# Design review: a nanobody against a DUF5615 protein

The target is a bacterial DUF5615 domain-containing protein.

Target sequence: MKLLVDMNLSPRWVDVLADAGIEAAHWSAVGAFNAQDSEIMAYASASNCVGLTHDLDFGAILAATHGEKPSVVQIRAEDVSPDAIGKQIVIALRQMASELEEGALLTVDPNRTRLRLLPLQLRG

Starting nanobody: QLQLVESGGGLVQAGGSLRLSCTASGSTALMGWFRQGPGKEREFVAVITVRRGSIYYVDSVKGRFTISRDNAKNTLYLQMNSLKSEDTAVYYCAAFLYDDYDYKYWGKGTRVTVSS

Folding the sequences together gives this model.
Amino acid sequence: MKLLVDMNLSPRWVDVLADAGIEAAHWSAVGAFNAQDSEIMAYASASNCVGLTHDLDFGAILAATHGEKPSVVQIRAEDVSPDAIGKQIVIALRQMASELEEGALLTVDPNRTRLRLLPLQLRG
Amino acid sequence: QLQLVESGGGLVQAGGSLRLSCTASGSTALMGWFRQGPGKEREFVAVITVRRGSIYYVDSVKGRFTISRDNAKNTLYLQMNSLKSEDTAVYYCAAFLYDDYDYKYWGKGTRVTVSS
């Protein structure tokens, strides 16, 4: 399992994940700082990476496009620093590794973790 | 309940242009255009997020269609250029709320017919 850390999160996430044995790259080392979400998501899918982001837009795009990849981990917390939520994220990644390899949307906030398998079901 | 009202459909010759509009009655996380051609499943066309303006298109319309949004008016647009007969469909406006990714809200649709 490899993570791709979005521009809206600190590059220090790469070191924190590496210390936990999780391979990661920050988008700033991969592509343009102003890349659209579609470019980042396409790269994550092609590279078989799981996206790590604070932004809800990746999940919204997956829902709208009925996407099967990439898997995404969304942090929904006021403090998204590794110091504040890093342990919770590492635990969630280890617990849901199989689902994230196959295609999942994982939402993490301070109180809970919510897993949804991809593609997200269309309702309405 | 969120309401979505489309307009701008019509009959146009191949190579022509149309502009679709959709007005939402409330706040959304993402708005987009979907279409359903005769005898086909409804398919994704384009989406734009409300907060960041992140945009995604289906490959078949890239370079020809442009999605945009007027946040102050809660209005979504689709500028369709270089239209092809394959673009003939009922076009639906759709929206998601941030808390309800499992549920997609739909307009009633506006028909676009591209003739040769």
């Amino acid at each position: 399992m490899k993570l791709l850390v979005d521009m809206n999160l600190s590059p220090r996430w790469v070191d924190v994940l590496a210390d936990a044995g999780i391979e990661a790259a920050h988008w700033s080392a991969v592509g343009a700082f102003n890349a659209q979400d579609s470019e980042i998501m396409a790269y994550a899918s092609a590279s078989n990476c799981v996206g790590l982001t604070h932004d809800l837009d990746f999940g919204a795009i997956l829902a709208a496009t009925h996407g099967e990849k990439p898997s995404v981990v969304q942090i929904r917390a006021e403090d998204v620093s590794p110091d504040a939520i890093g342990k919770q994220i590492v635990i969630a990644l280890r617990q849901m590794a199989s689902e994230l390899e196959e295609g999942a949307l994982l939402t993490v906030d301070p109180n809970r973790t919510r897993l949804r398998l991809l593609p997200l079901q269309l309702r309405g | 309940q969120l309401q979505l009202v489309e307009s701008g459909g019509g009959l146009v010759q191949a190579g022509g242009s149309l502009r679709l509009s959709c007005t939402a009655s409330g706040s959304t996380a993402l708005m987009g255009w979907f279409r359903q051609g005769p005898g086909k499943e409804r398919e994704f066309v384009a989406v734009i997020t409300v907060r960041r303006g992140s945009i995604y298109y289906v490959d078949s319309v890239k370079g020809r269609f442009t999605i945009s949004r007027d946040n102050a008016k809660n209005t979504l647009y689709l500028q369709m250029n270089s239209l092809k007969s394959e673009d003939t469909a009922v076009y639906y406006c759709a929206a998601f709320l941030y808390d309800d990714y499992d549920y997609k809200y739909w307009g009633k649709g506006t028909r676009v017919t591209v003739s040769s």

Every structure and binding outcome here is predicted by computation, and none is measured in an assay.

## 1. S54->R + D99->E

In the starting binder, S54 hydrogen-bonds to target D37, and D99 forms a salt bridge with target R76. Editing both gives a predicted gain, and this variant becomes the running best.

R54 pairs with target D55 and lies against D57, F58 and I61. Binder E99 has no stable partner, and binder R52 loses its bridge to target D37. Arginine's reach and charge probably suit this acidic patch, though the edits are not tested separately.

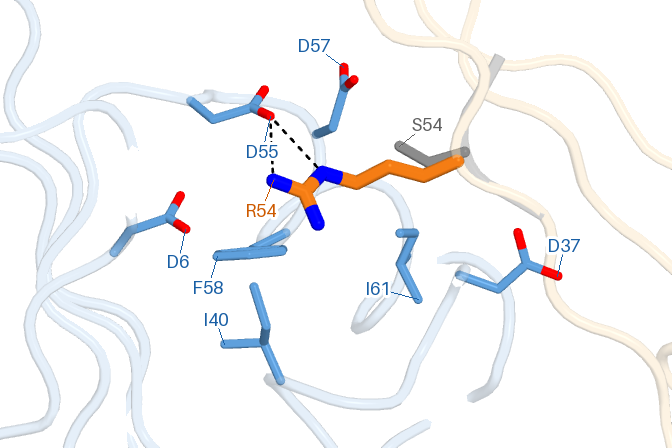
S54->R, with the old side chain gray, the new one orange, and target residues including D37, D55, D57 and F58 blue. Throughout, dashed lines are the polar contacts of just the one model drawn; the text goes by what most predictions agree on, which may be fewer bonds.

## 2. I55->T + K104->L

Binder I55 only grazes target S38, while K104 shares a backbone hydrogen bond with target R123. Computed binding goes down, and neither edit is kept.

The variant cannot be placed reliably on the target, so there are no new contacts to show which edit is responsible.

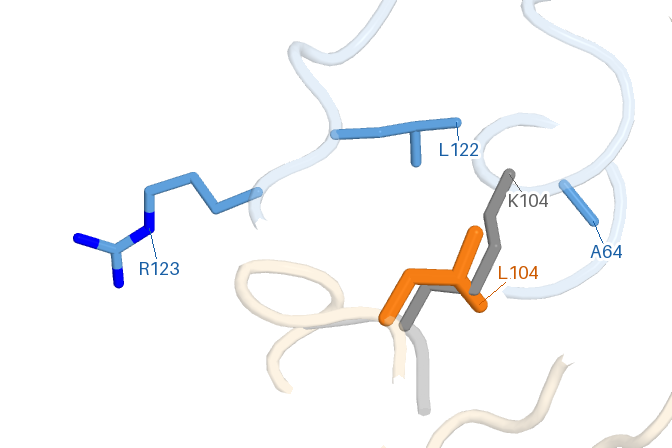
K104->L beside target A64, L122 and R123.

## 3. L30->Y + F96->Q

Binder L30 rests on target A60, I61 and A64, and F96 covers target A63, A64 and L122. The variant is inferior by the score to the running best.

No dependable pose emerges. Both positions face a nonpolar surface, where tyrosine may be too bulky or glutamine too polar.

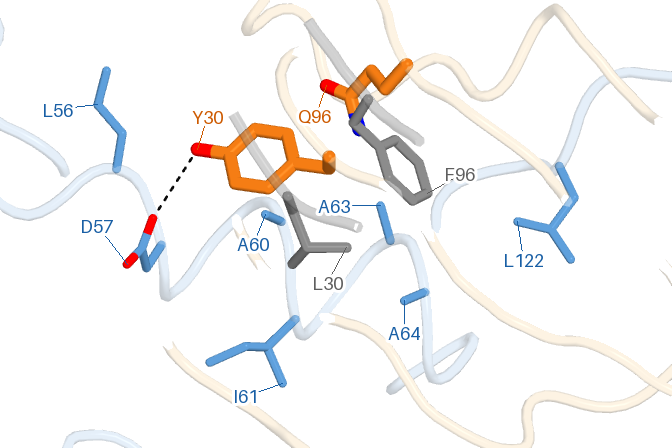
L30->Y + F96->Q with target A60, I61, A63, A64 and L122.

## 4. I55->T

Binder I55, in marginal contact with target S38, is now edited alone. The result is a large predicted loss, and isoleucine stays.

The binding pose is again uncertain, and so faint a contact does not explain the cost. Isoleucine may instead support the binder loop that carries R52 and R54.

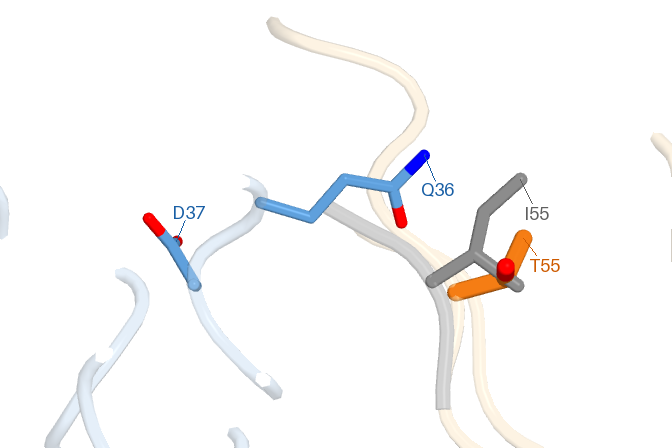
I55->T near target Q36 and D37.

## 5. A29->L + K104->L

Binder A29 has no consistent target contact, and K104 holds target R123 through the backbone. Predicted affinity is higher, so both leucines carry forward.

L29 reaches target L56 and A60, L104 meets target L122, and binder E99 now touches target L56. Added hydrophobic contact is the likely benefit. Variant 2 fares less badly than variant 4, which also suggests that K104->L contributes.

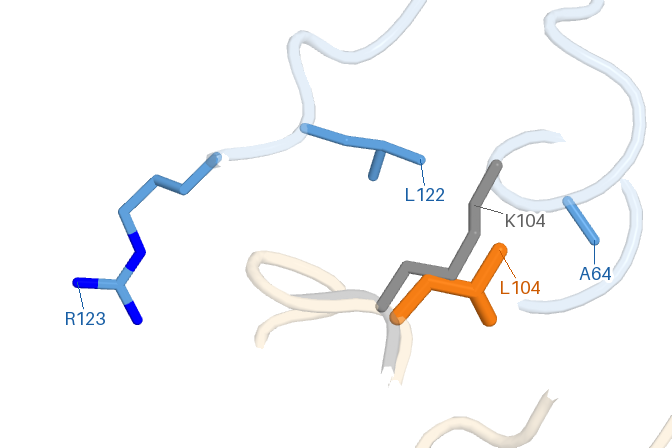
K104->L shown with target A64, L122 and R123.

## 6. F96->L

The ring of binder F96 lies across target A63, A64 and L122. Its replacement is computed to be favorable and joins the running best.

L96 sits against target A60 instead. Three other contacts lapse: binder L29 with target A60, binder R54 with target D37, and binder Y56 with target T65. The contacts alone do not explain the gain, but a smaller nonpolar side chain may fit the target helix more comfortably.

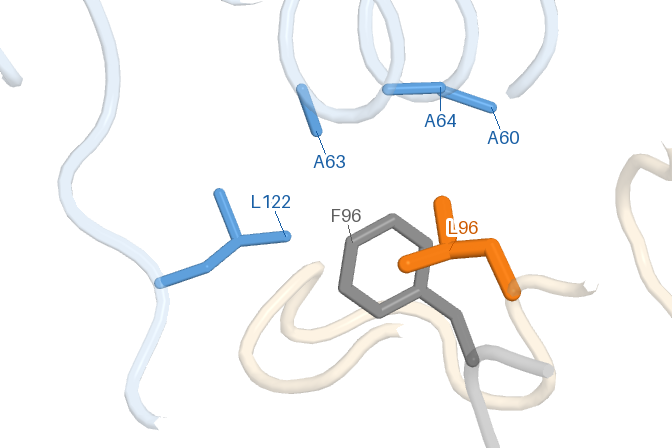
F96->L among target A60, A63, A64 and L122.

## 7. R52->Y + G53->N

In the running best, binder R52 forms salt bridges with target D37 and D55, and G53 brushes target S38. Computed binding is essentially unchanged, and the edits are not adopted.

Y52 lies against target D55 and D57, with a backbone hydrogen bond to D57, while N53 remains peripheral. These contacts may compensate for the lost charge pairs.

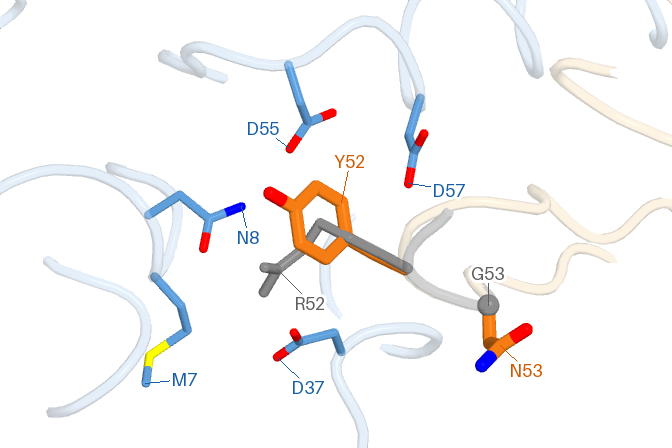
R52->Y + G53->N near target D37, D55 and D57.

## 8. V47->Y

Binder V47 nestles against I61 and T65 on the target helix. Predicted affinity is much lower with tyrosine, so valine stays.

The complex has no trustworthy pose. A large aromatic ring probably cannot fit the space that valine fills.

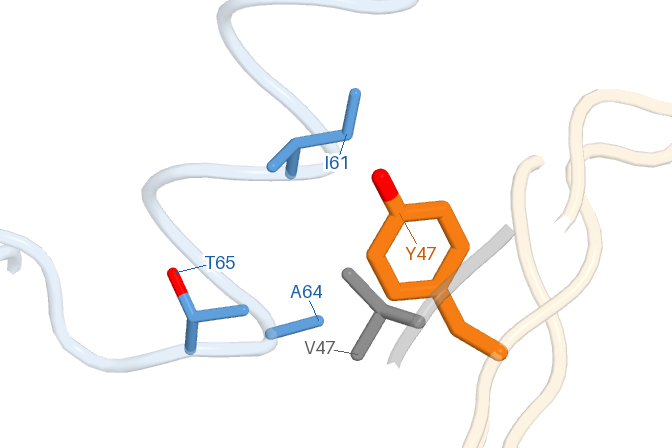
V47->Y facing target I61, A64 and T65.

## 9. Y98->S + Y103->K

Binder Y98 has no persistent contact in the running best, and Y103 leans on target R123 and G124. This variant is superior by the score, and both edits carry forward.

S98 has no regular partner either, and K103 only skims target L122 and R123. Nearby, binder E99 and Y101 gain backbone hydrogen bonds to target R76 and R116, respectively. The benefit may be indirect, with the loop settling better after one or both rings are removed.

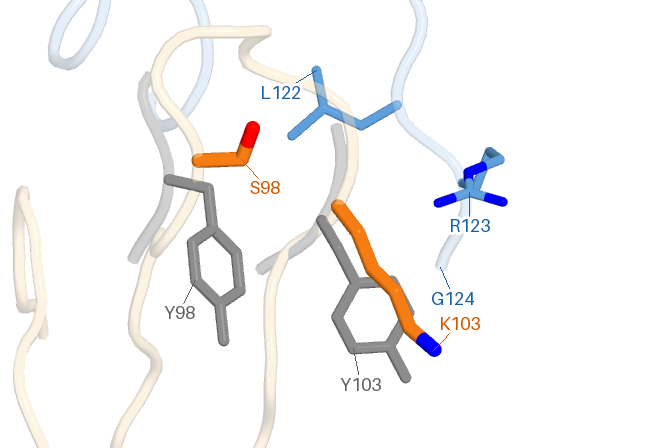
Y98->S + Y103->K with target L122, R123 and G124.

## 10. I55->N + Y101->H

Binder I55 lightly touches target S38. Binder Y101 contacts target G59, A60, A63, L105 and L120, hydrogen-bonds to Q74 and the L56 backbone, and makes a backbone bond to R116. The pair brings a predicted loss and is dropped.

N55 stays marginal, while H101 loses target L105 and all those hydrogen bonds. Histidine is probably too short to replace tyrosine, although variant 4 shows that editing position 55 can be costly by itself.

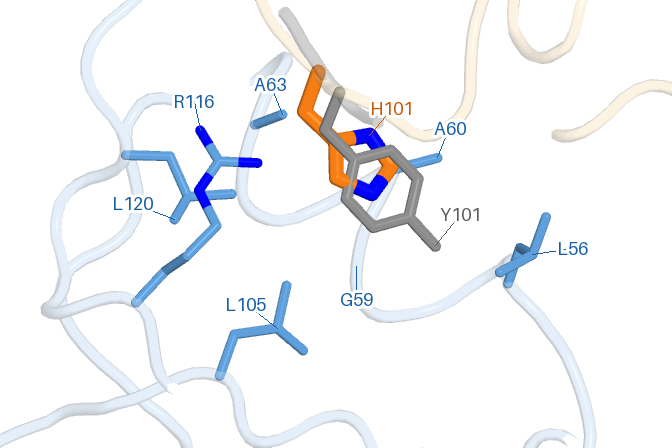
Y101->H among target L56, G59, A60, A63, L105, R116 and L120.

## 11. I55->G + L104->G

Binder I55 sits at the fringe by target S38, and L104 spans target A64 and L122. Computed binding goes down sharply, leaving the running best in place.

G55 has no lasting contact, and G104 scarcely reaches the target's tail. The interface shifts: binder L30 and V47 leave target I61, while binder F44 and V47 move onto target A64. Lost packing and a more flexible backbone could both contribute.

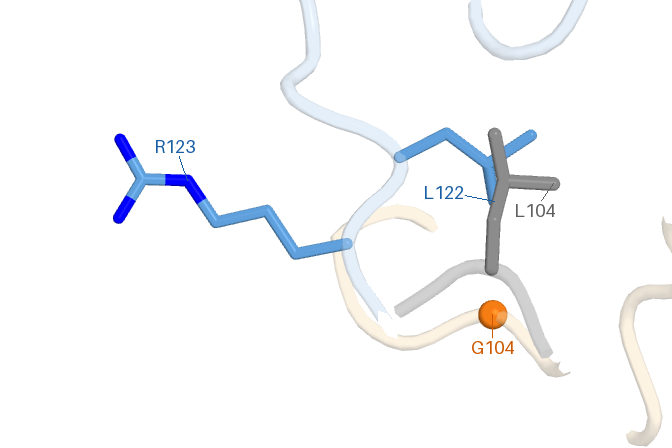
L104->G near target L122 and R123, with the old binder laid onto the new pose.

## 12. R54->N + L96->V

Binder R54 now forms salt bridges with target D6, D55 and D57 and touches F58, while L96 rests on target A60. The variant is far inferior by the score and is set aside.

N54 hydrogen-bonds to target D37 and D57, V96 hardly reaches target A60 and A64, and binder V47 loses target I61 and T65. Neutral hydrogen bonds seem a poor substitute for the salt bridges, and valine may be too short.

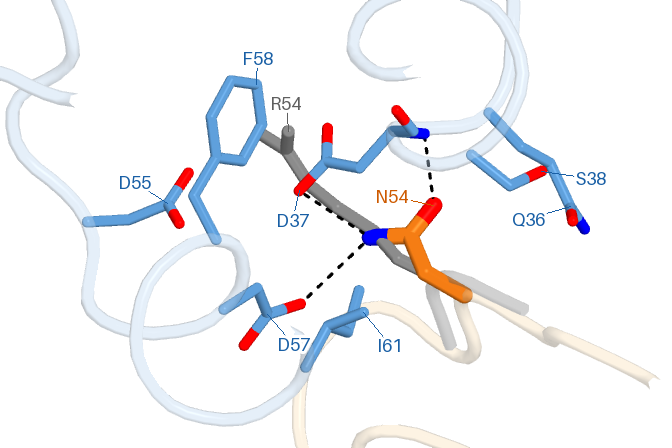
R54->N with target Q36, D37, D55, D57 and F58.

## 13. T49->L + I55->T

Binder T49 hydrogen-bonds to target D57 and fits against D57 and I61, while I55 grazes target S38. A large predicted loss follows, and neither edit is retained.

L49 keeps the packing but has no hydroxyl for the bond, and T55 stays peripheral. Binder L30 and V47 lose target I61, though new salt bridges appear elsewhere. The missing hydroxyl may matter, but I55->T alone is very costly in variant 4 and could account for the result.

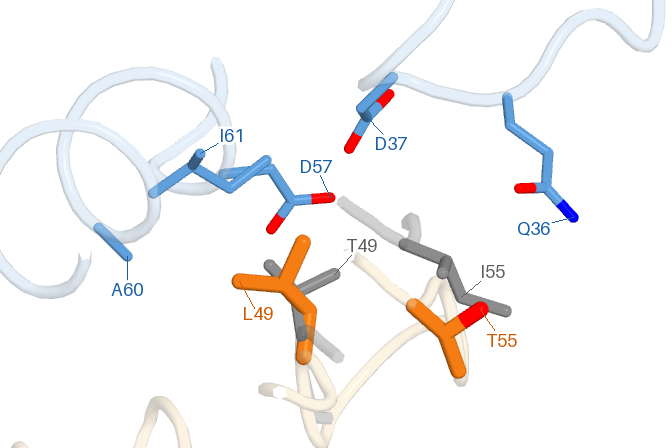
T49->L + I55->T near target Q36, D37, D57 and I61.

## 14. L96->F + Y101->L

Binder L96 touches target A60, and Y101 links the target helix to strand residues Q74, L105 and R116. Together the edits are computed to be strongly unfavorable, so the running best stands.

F96 regains target A63, A64 and L122. L101 keeps much of tyrosine's packing but loses target L105 and the hydrogen bonds. Both edits plausibly hurt, since one reverses variant 6 and the other removes a polar anchor.

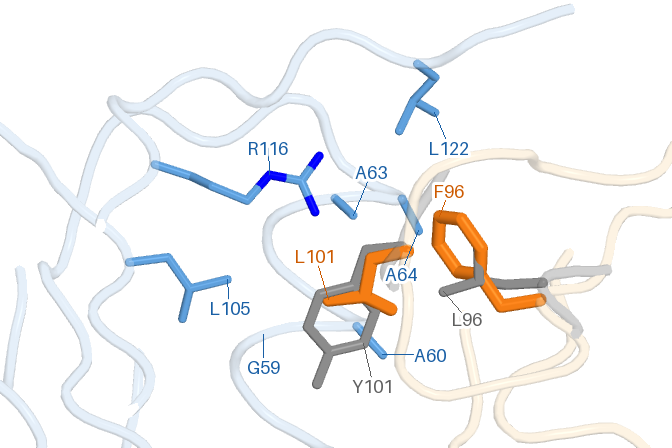
L96->F + Y101->L with target A60, A63, A64, L105, R116 and L122.

## 15. T49->D

Binder T49 sits against target I61 and hydrogen-bonds to target D57. With aspartate there, predicted affinity is far lower, and threonine remains.

No reliable pose is found. The likely cause is repulsion, as the edit puts a negative charge beside target D57.

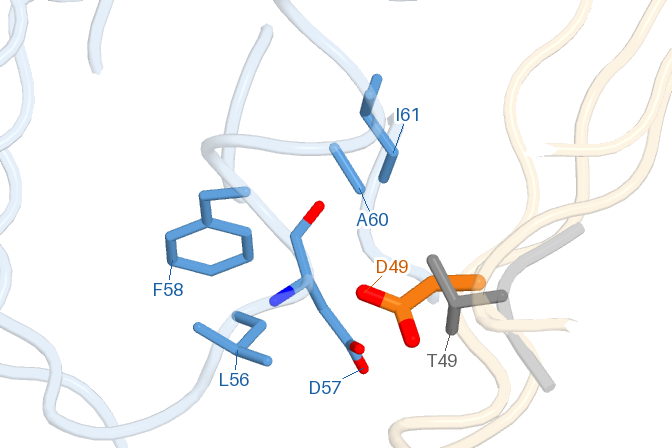
T49->D near target D57 and I61, with the variant laid onto the earlier design's pose.

## 16. V47->Q + D102->M

Binder V47 contacts target I61 and T65, and D102 holds target R123 by a salt bridge and a backbone hydrogen bond. Computed binding goes down steeply, and both edits are discarded.

The variant's placement is too uncertain to read contacts from. Glutamine may crowd the helix, as tyrosine may in variant 8, and methionine cannot form the salt bridge.

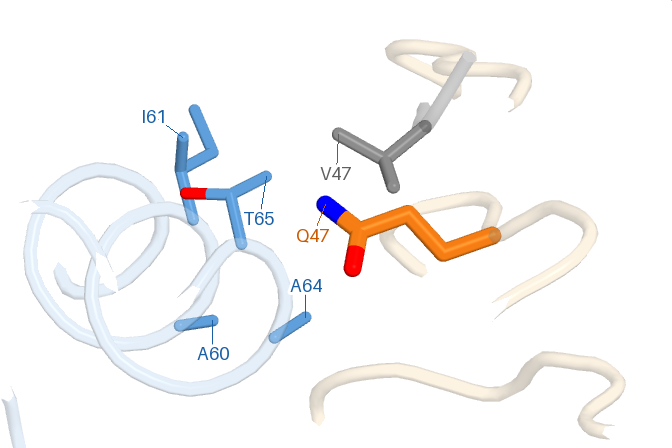
V47->Q facing target A60, I61, A64 and T65.

## 17. R54->S + L96->F

Both edits restore starting residues, replacing binder R54 at target D6, D55 and D57, and binder L96 at target A60. The predicted loss is large, and the running best is unchanged.

S54 returns to target D37, and F96 to target A63, A64 and L122. Binder V47 loses its hold on the helix. The result agrees with variants 1 and 6, suggesting that the salt bridges and leucine's fit both matter.

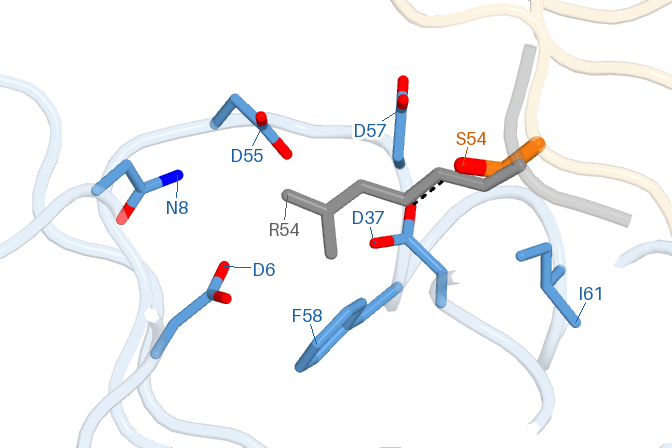
R54->S among target D6, D37, D55, D57 and F58.

## 18. V47->S + R54->F

Binder V47 meets target I61 and T65, while R54 pairs with target D6, D55 and D57. The combination is computed to be unfavorable and is not kept.

S47 makes no sustained contact, and F54 lies on target D37 and D57 with no charge to offer them. Binder L104 also leaves target A64. Lost packing and charge pairing probably outweigh a new bridge from binder D100 to target R114.

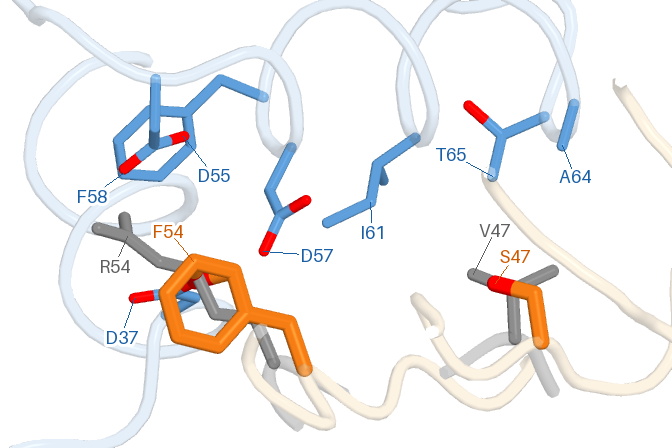
V47->S + R54->F with target D37, D55, D57, I61 and T65.

## 19. L96->R

Binder L96 lies against target A60. Arginine here is much inferior by the score, so leucine stays.

R96 makes only glancing contact with target A60, A63 and A64. Binder D102 gains a salt bridge to target R116, but binder E99 and D100 lose backbone hydrogen bonds to target R76 and R116. A long, charged side chain probably suits this alanine-rich face poorly.

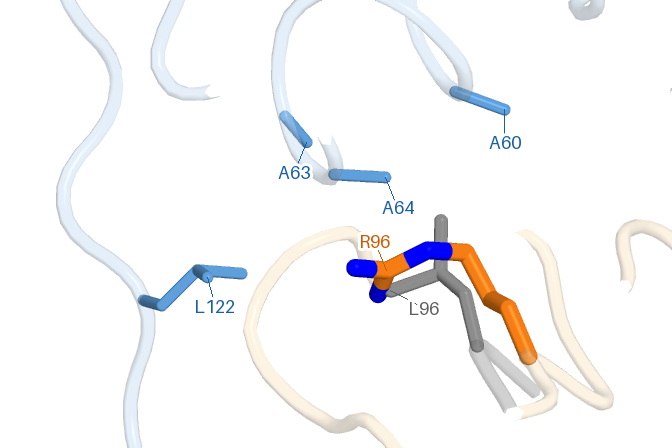
L96->R beside target A60, A63, A64 and L122.

## The best design and what the target wants

Variant 9 is the overall best, with much higher predicted affinity than the start. It carries A29->L + S54->R + F96->L + Y98->S + D99->E + Y103->K + K104->L.

Final sequence: QLQLVESGGGLVQAGGSLRLSCTASGSTLLMGWFRQGPGKEREFVAVITVRRGRIYYVDSVKGRFTISRDNAKNTLYLQMNSLKSEDTAVYYCAALLSEDYDKLYWGKGTRVTVSS

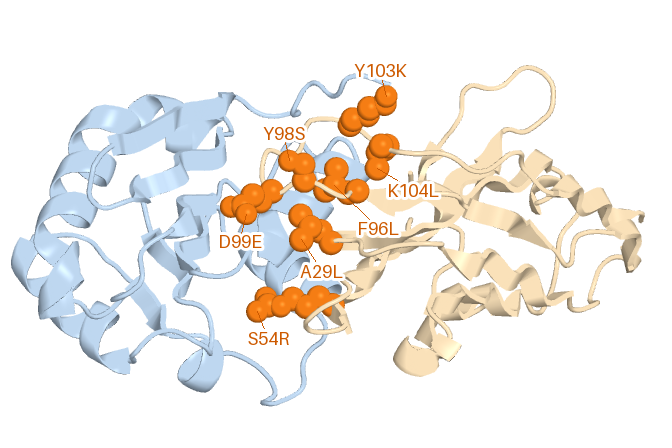
The final complex, with the target pale blue, the binder pale orange and the side chains that differ from the start as orange spheres.

At the target's acidic patch of D6, D55 and D57, the predictions favor arginine at binder position 54 and a small, neutral hydrogen-bond donor, threonine, at 49. Binder R52 appears more replaceable.

Along the target helix from A60 to T65, they favor moderately sized aliphatic side chains: binder L30, V47 and L96. Leucines at binder positions 29 and 104, introduced together, extend this nonpolar contact to target L56 and L122.

In the binder's long loop, they favor Y101, which combines packing with hydrogen bonds, and retain D102 against target R123. Positions 98 and 103 need no aromatic ring.

The clearest things to avoid, from single edits to the binder, are tyrosine at 47, aspartate at 49, threonine at 55, and phenylalanine or arginine at 96. Every variant that replaces binder I55 shows a predicted loss, so the predictions favor keeping it despite its scant contact with the target.